The target is the RNA-binding protein KhpA from Acidobacteriota.

Target sequence: MKEAVELILKKLVREADAVDVREIERDRSTTVIEVRVAQTDVGKVIGRQGRTVKALRSLLHAAGQKHNRRYVLDIVEE

Starting nanobody, numbered sequentially along the chain: EVQVVESGGGLVQPGGSLRLSCAASGFTSSSIIIGIAWYRQAPGNQHERVAIIWSDGYTLYRDSVKGRFTISRDNAKNTGYLQMNSLKSEDTAVYYCATLLEDRGDPGYVSKYWGQGTQVTVSS

This is the structural model for those sequences.
């Protein structure tokens, strides 16, 4: 999942080289997708009225159904 | 200019409850609050994120507070809240609110504004 999220984010943001996506297995059923982007891009990841981040969470939910996992998106703001 | 003010801290016995408030003001009409986060710092420790609520309503919690703390926001008042139940001695810290603002004049750029902190002490 991290590679797909990273690709999407690199297309959305201005500073693609600052995109850092990590997969952290919290337990056998839950994976945290940690996202770091440049401060200039945090608003782009959220999107107007949260529409962009909501779409990304929906994609992760669909992938989780296929993989029998719960994906949790954590946008890590510094 | 932009001000963030925390309130609601205090001294409470283990098992008790407190409700923290975070009021933001002084930002322009072109700014929106895209996130509200609560952090805490005990003496000698680094600060740590306790909870965050994003503009789409999504919330995340530190594992150690999950099920005991609830973050919420009142958009009409530009105010965030942290309801803290079943408090433990390890919850003792200064609690800081961070308000994440995006100005339409610089789309994508998010500024973080901190309050001065409110002390929470859990002591038997």
């Amino acid at each position: 999942m991290k590679e797909a999220v990273e690709l999407i984010l690199k297309k959305l943001v201005r500073e693609a080289d600052a995109v850092d996506v990590r997969e952290i297995e919290r337990d056998r059923s839950t994976t945290v997708i940690e996202v770091r982007v440049a401060q200039t891009d945090v608003g782009k990841v959220i999107g107007r009225q949260g529409r962009t981040v909501k779409a990304l969470r929906s994609l992760l939910h669909a992938a989780g159904q296929k993989h029998n996992r719960r994906y949790v998106l954590d946008i890590v703001e510094e | 200019e932009v001000q963030v003010v925390e309130s609601g801290g205090g001294l409470v016995q283990p098992g008790g409850s407190l409700r923290l408030s975070c009021a933001a003001s002084g930002f322009t009409s072109s700014s929106i609050i895209i996130g509200i986060a609560w952090y805490r710092q005990a003496p000698g420790n680094q600060h740590e994120r306790v909870a965050i609520i994003w503009s789409d309503g999504y919330t995340l919690y530190r594992d150690s507070v999950k099920g005991r703390f609830t973050i919420s926001r009142d958009n009409a008042k530009n105010t965030g809240y942290l309801q803290m139940n079943s408090l433990k001695s390890e919850d003792t810290a200064v609690y800081y609110c961070a308000t994440l603002l995006e100005d339409r004049g610089d789309p994508g750029y998010v500024s973080k504004y901190w309050g001065q902190g409110t002390q929470v002490t859990v002591s038997s």

All structures and effects here come from comparing computed predictions, and none is measured.

## Step 1: R104E

R104E binding outlook: predicted to be about neutral. Neither arginine nor glutamate at this CDR3 position keeps a steady contact with the target, which probably explains why reversing the charge matters so little. The starting design remains the running best.

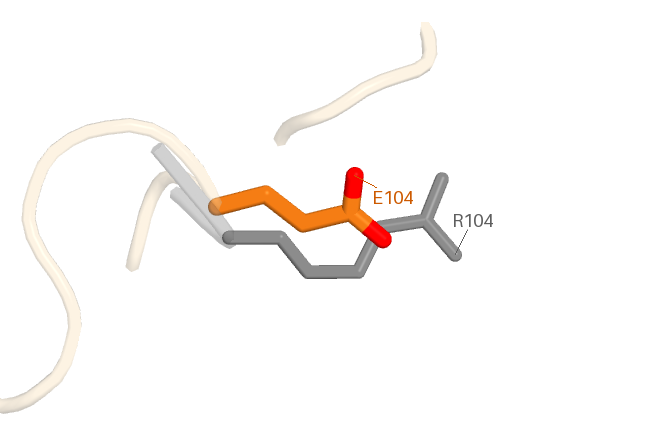
R104E, with the old side chain gray and the new one orange; target residues, otherwise blue, are too distant to be drawn. Here and below, any dashes link polar atoms that lie close in one sampled model; some don't hold up in repeat predictions, and the text doesn't count them.

## Step 2: E102Q

On the matter of E102Q, predicted binding improves. In CDR3, Glu102 only grazes target Gly43, whereas Gln102 hydrogen-bonds to the backbone of target loop residues Gly47 and Gln49. An amide can donate hydrogen bonds that a carboxylate cannot, which may be why it suits this loop.

CDR1 also engages, with Ile32 meeting target Gln49 and Ile34 meeting target Ile46 and Gln49, while binder Gly108 loses its backbone bonds to target Val42 and Gly43. E102Q is carried forward.

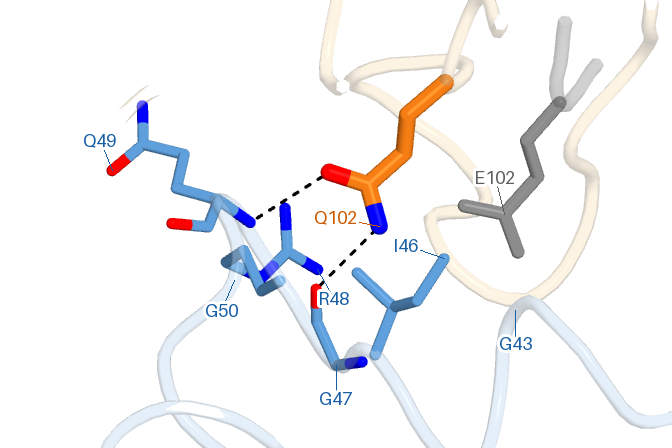
E102Q with target Gly43 and the stretch from Ile46 to Gly50.

## Step 3: I34N+V110S+K112M

Per the model, binding after I34N+V110S+K112M falls far below the running best. Beforehand, binder Ile34 rests against target Ile46 and Gln49, Val110 against target Gly43, and Lys112 pairs with target Glu77. The variant cannot be placed reliably on the target, so its contacts are unknown. Losing hydrophobic surface and a positive charge could both hurt, but no single mutation can be blamed. None is kept.

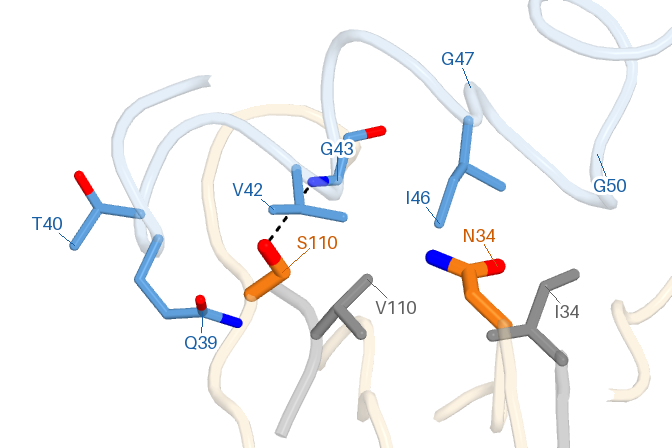
I34N and V110S, with target residues including Val42, Gly43 and Ile46.

## Step 4: Q102Y

The Q102Y variant is predicted to bind much worse. Tyr102 leans on target Arg48 but lacks glutamine's hydrogen bonds to the loop backbone. Binder Ile32 and Ile34 lose target Gln49, and binder Arg104 loses its backbone bond to target Arg48. Aromatic bulk seems a poor substitute for a well-placed amide, and Gln102 stays.

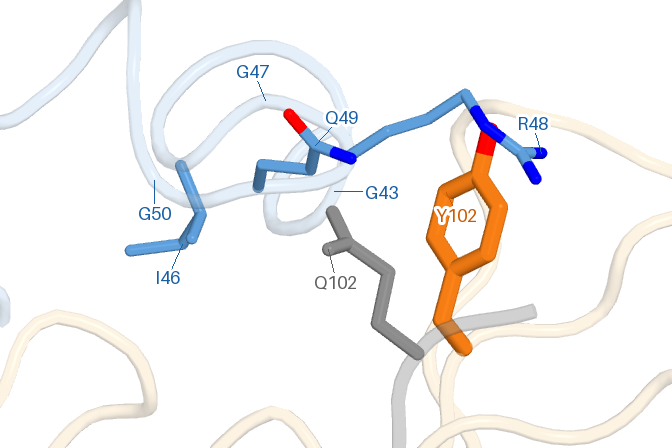
Q102Y beside target Gly47, Arg48 and Gln49.

## Step 5: W54Y

The computed binding call for W54Y is essentially no change. In CDR2, Trp54 lies against target Ile46, while Tyr54 only brushes target Arg57 and Ile75. The larger ring's contact appears dispensable, at least when another aromatic replaces it. The running best is unchanged.

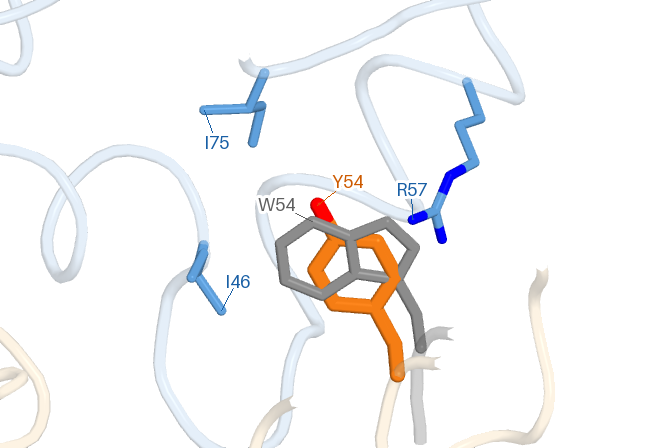
W54Y with target Ile46, Arg57 and Ile75.

## Step 6: Q102N

The predicted effect of Q102N on binding is negative. Asparagine keeps the amide but is one methylene shorter, and it finds no stable partner on the target. The CDR1 contacts with target Gln49 disappear again, although CDR2 gains contacts with target Ile75 and Glu77. Reaching the loop backbone apparently takes glutamine's length as well as its chemistry, so Gln102 stays.

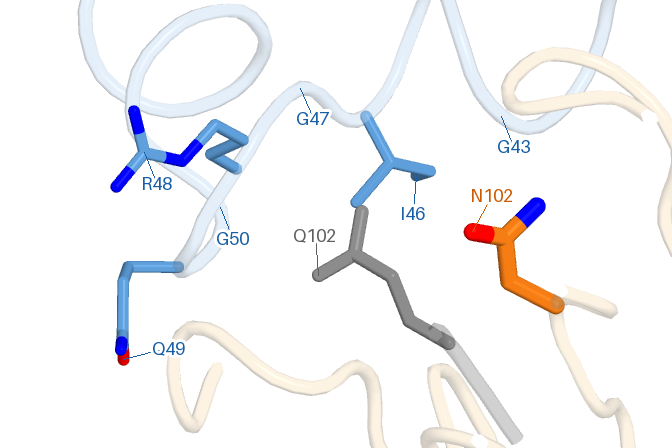
Q102N with target Gly43 and Ile46 through Gly50.

## Step 7: S55M+L100F+V110I

S55M+L100F+V110I binding outlook: likely neutral in the model. Met55 and Phe100 turn marginal contacts with target Gln49 and Glu77, respectively, into closer packing. Ile110 keeps target Gly43 and also reaches Ile46. The contacts do not explain why this added packing brings no gain, and the mutations are not kept.

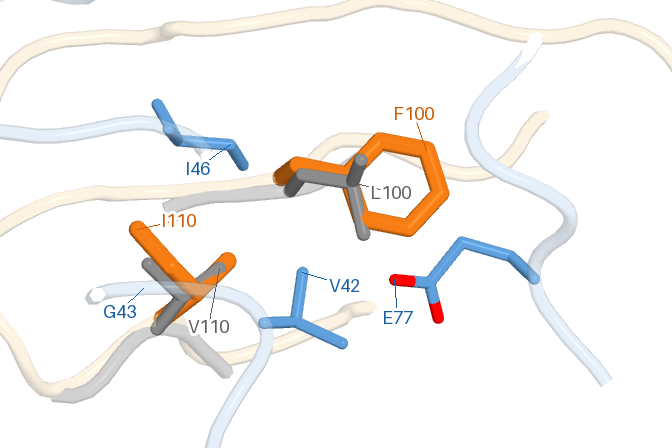
V110I and L100F with target Val42, Gly43, Ile46 and Glu77.

## Step 8: Y58L

With Y58L, predicted binding suffers badly. In CDR2, Tyr58 lies along target helix residue Arg57 and hydrogen-bonds to the backbone of target strand residue Leu73. Leucine preserves the Arg57 contact but has no hydroxyl for that bond, and binder Ile34 also loses target Gln49. Both the hydroxyl and the ring, a good partner for arginine, may contribute. Tyr58 stays.

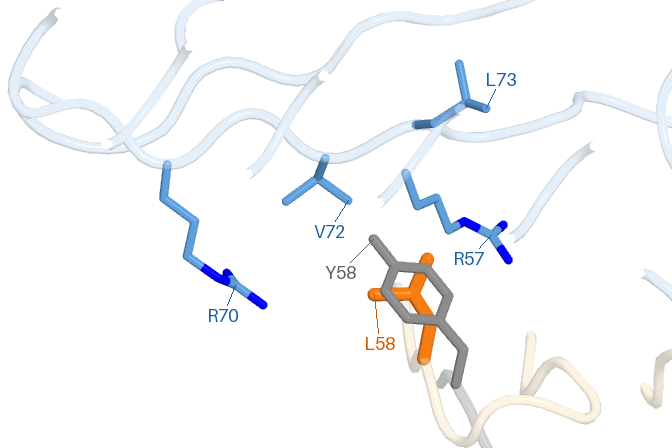
Y58L with target Arg57, Arg70, Val72 and Leu73.

## Step 9: I34V+W54L+L100D

Modelled binding after I34V+W54L+L100D moves sharply downward from the running best. The smaller Val34 and Leu54 both give up close packing with target Ile46. Asp100 puts a negative charge beside target Glu77, where leucine makes only light contact. Poorer packing and repulsion are both plausible causes, and this step cannot separate them. The set is dropped.

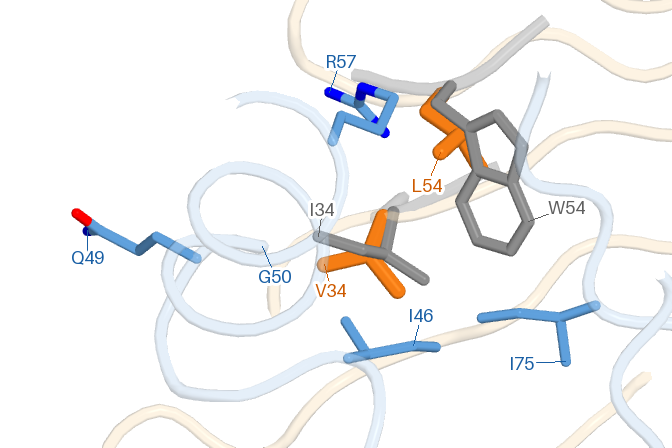
W54L and I34V, with target residues including Ile46, Gln49 and Arg57.

## Step 10: Y58V

The Y58V variant is expected to bind the target worse. Like leucine, valine still meets target Arg57 but loses the bond to the Leu73 backbone, again suggesting that aliphatic packing cannot replace tyrosine. New contacts from binder Trp54 to target Ile75 and binder Leu60 to target Val72 may explain the milder loss. Tyr58 is retained.

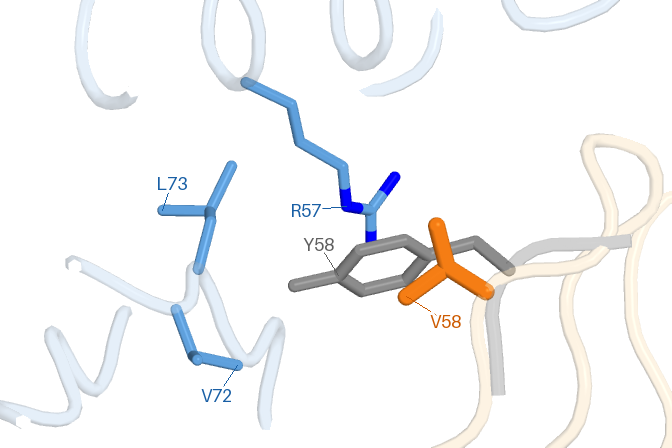
Y58V with target Arg57, Val72 and Leu73.

## Step 11: G108H

The modelled binding call for G108H is little or no change. In CDR3, Gly108 skims target Thr40, Gly43 and Lys44. Histidine settles against the latter two, and binder Val110 gains target Ile46. Filling this space seems insufficient by itself, and the mutation is not kept.

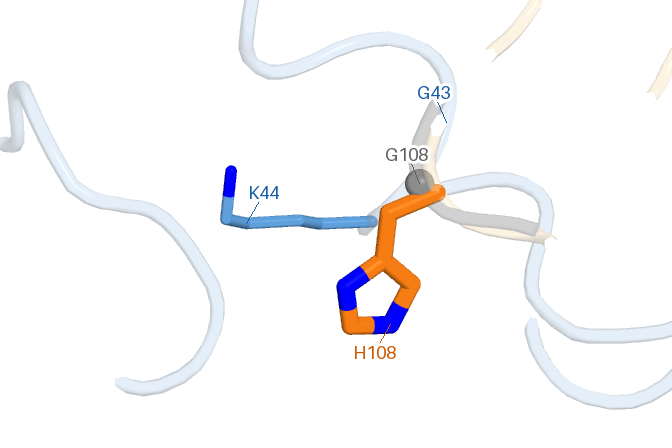
G108H with target Gly43 and Lys44.

## Step 12: G108D

The effect of G108D on predicted binding is positive. Where glycine makes only glancing contact, Asp108 sits against target helix residue Lys44 and forms a salt bridge with it. Binder Val110 again gains target Ile46, but that also happens with the neutral G108H, so the charge pair is the likelier cause. G108D joins E102Q in the running best.

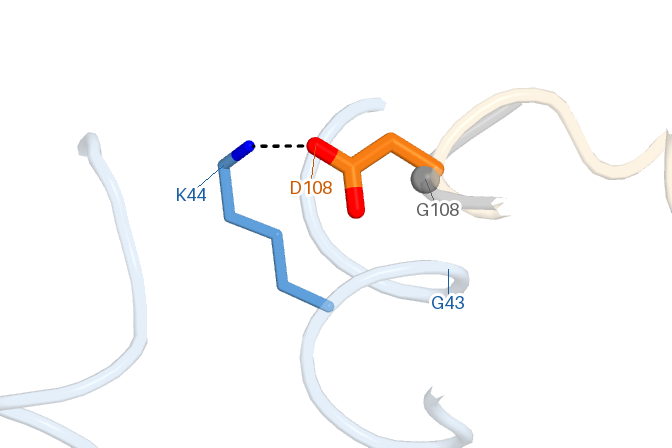
G108D with target Gly43 and Lys44.

## Step 13: I34Y+Y58K+R104Q

I34Y+Y58K+R104Q binding outlook: predicted to be strongly negative. Tyr34 keeps target Ile46 but trades Gln49 for a hydrogen bond to Glu77. Lys58 hardly reaches target Arg57, replacing a ring that lay against it with a like charge. Gln104 keeps the backbone bond to target Arg48 and adds contacts with Gln49, while binder Gln102 loses its own bond there.

The earlier losses at position 58 make Y58K a suspect, though it is not isolated here. The set is dropped.

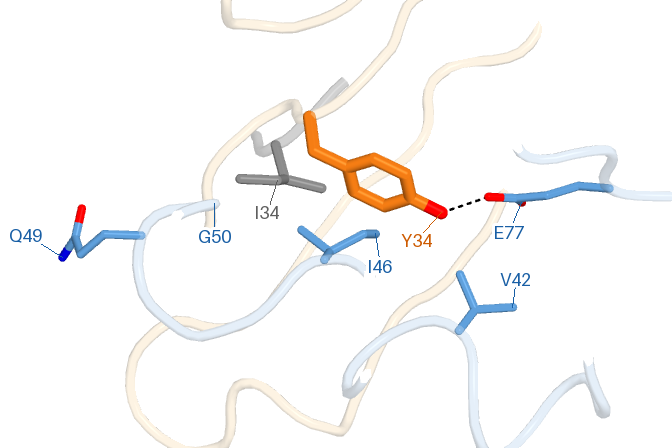
I34Y, with target residues including Ile46, Gln49 and Glu77.

## Step 14: S55D+Q102E+V110T

As for S55D+Q102E+V110T, computed binding suffers heavily. Glu102 loses the bonds to the target's Gly47 and Gln49 backbone, Thr110 loosens from target Gly43 and Ile46, and position 55 stays peripheral. Binder Ile32 and Ile34 also disengage. Undoing step 2 probably accounts for part of the loss, with the other mutations' shares unknown. None is kept.

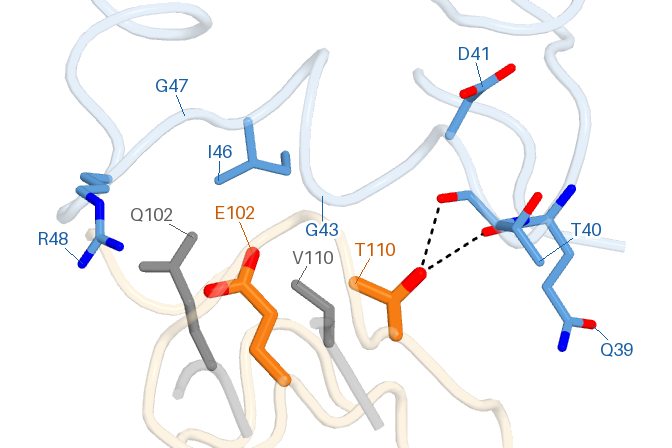
Q102E and V110T, with target residues including Gly43, Ile46, Gly47 and Arg48.

## Step 15: D108Y

Per the model, binding after D108Y moves downward relative to the running best. Tyr108 covers target Gly43 and Lys44, much as histidine does, but the salt bridge is gone. Binder Tyr58 regains its bond to target Leu73, absent in the running best, without making up the difference. This supports charge over bulk at position 108, and Asp108 stays.

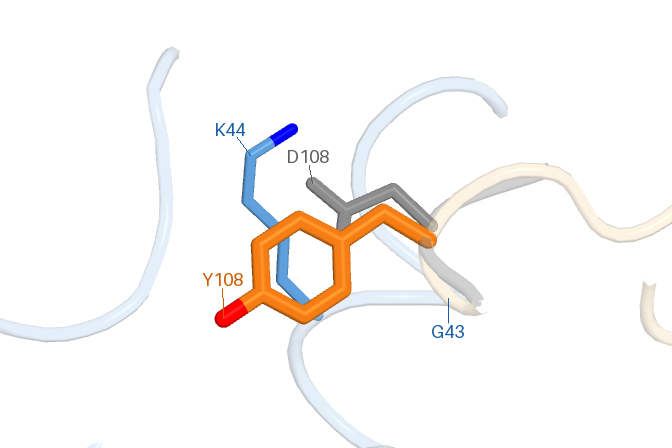
D108Y with target Gly43 and Lys44.

## Step 16: G35Y+W54Y+K112R

The G35Y+W54Y+K112R variant is predicted to bind much better. In CDR1, Gly35 has no lasting target contact, whereas Tyr35 lies against target Glu77 and hydrogen-bonds to it. Tyr54 keeps target Arg57 but loses Ile46, and Arg112, like lysine, only brushes target Glu77 and Glu78. Binder Val110 shifts from target Ile46 to Val42.

Tyr35 is the likeliest contributor, since a hydroxyl suits a carboxylate and W54Y alone is neutral in step 5, but no variant isolates it. All three mutations are carried forward.

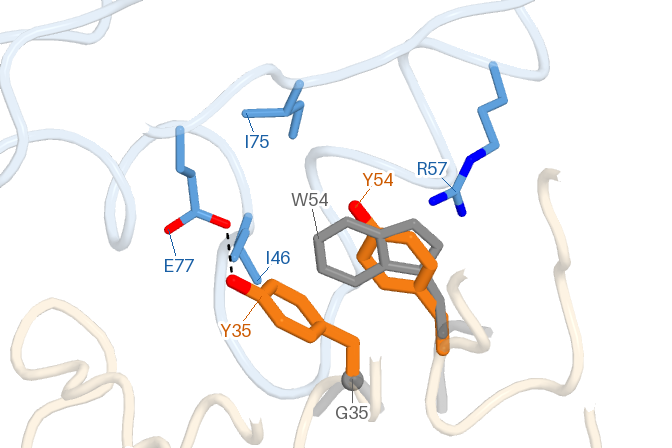
W54Y and G35Y with target Ile46, Arg57, Ile75 and Glu77.

## Step 17: I32V+Y35G+D108G

The predicted binding call for I32V+Y35G+D108G is a large loss. Val32 no longer reaches target Gln49, Gly35 gives up target Glu77, and Gly108 loses the salt bridge to target Lys44. Binder Arg112 now pairs with Glu77, which does not compensate. Step 12 suggests that removing Asp108 is costly, but the other two effects cannot be separated. The running best stands.

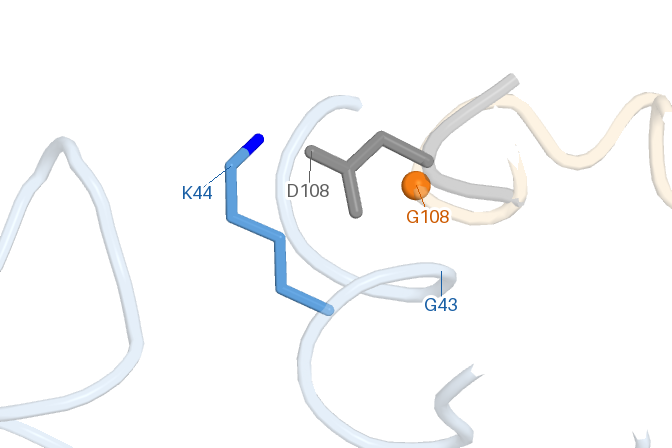
D108G with target Gly43 and Lys44.

## Step 18: I32L+Y35R+L100K

The modelled effect of I32L+Y35R+L100K on binding is strongly negative. Leu32 preserves the contact with target Gln49. Arg35 replaces tyrosine's hydrogen bond to target Glu77 with a salt bridge and also bonds to the target's Ile75 backbone. Binder Lys100 and Arg112 pair with Glu77 too, from previously marginal positions.

Meanwhile, binder Ile34, Asp108 and Val110 lose packing with target Gln49, Lys44 and Val42, respectively. Crowding positive charges around one carboxylate may disturb the wider fit. The set is dropped.

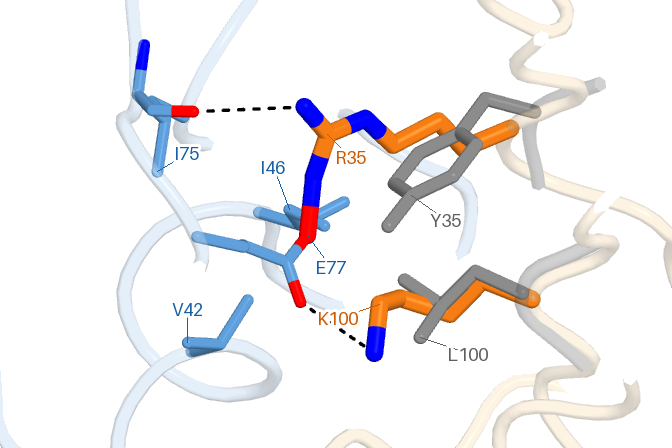
Y35R and L100K with target Val42, Ile46, Ile75 and Glu77.

## Final design

The overall best comes from step 16 and carries G35Y+W54Y+E102Q+G108D+K112R. It is predicted to bind far better than the start, with a confidently modelled interface.

Final sequence: EVQVVESGGGLVQPGGSLRLSCAASGFTSSSIIIYIAWYRQAPGNQHERVAIIYSDGYTLYRDSVKGRFTISRDNAKNTGYLQMNSLKSEDTAVYYCATLLQDRGDPDYVSRYWGQGTQVTVSS

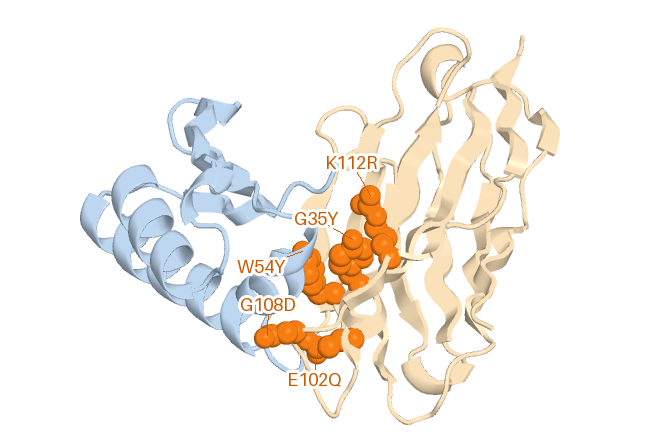
The final complex, with the target pale blue, the binder pale orange and side chains that differ from the start as orange spheres.

## What KhpA wants from a binder

The predictions most clearly favor two CDR3 features, each supported by single mutations. One is glutamine at 102, an amide long enough to reach the backbone of target Gly47 and Gln49. The other is a negative charge at 108, facing target Lys44.

In CDR2, they favor tyrosine at 58 against target Arg57 and accept tryptophan or tyrosine at 54. In CDR1, the favored arrangement has Ile32 and Ile34 against the target's Ile46 and Gln49 patch, with Tyr35 bonded to target Glu77. That evidence comes from combined mutations, as does the apparent preference for a hydrophobic residue at binder position 110. Binder Arg49, Asp56 and Asp63 form salt bridges with target Asp74, Arg57 and Arg26, respectively, but are untested.

The predictions disfavor glutamate, asparagine or tyrosine at binder position 102, leucine or valine at 58, and trading the charge at 108 for bulk. More tentatively, they disfavor an acid or a cluster of bases beside target Glu77. Extra contacts alone do not reliably improve predicted binding: the gains here accompany well-matched polar partners.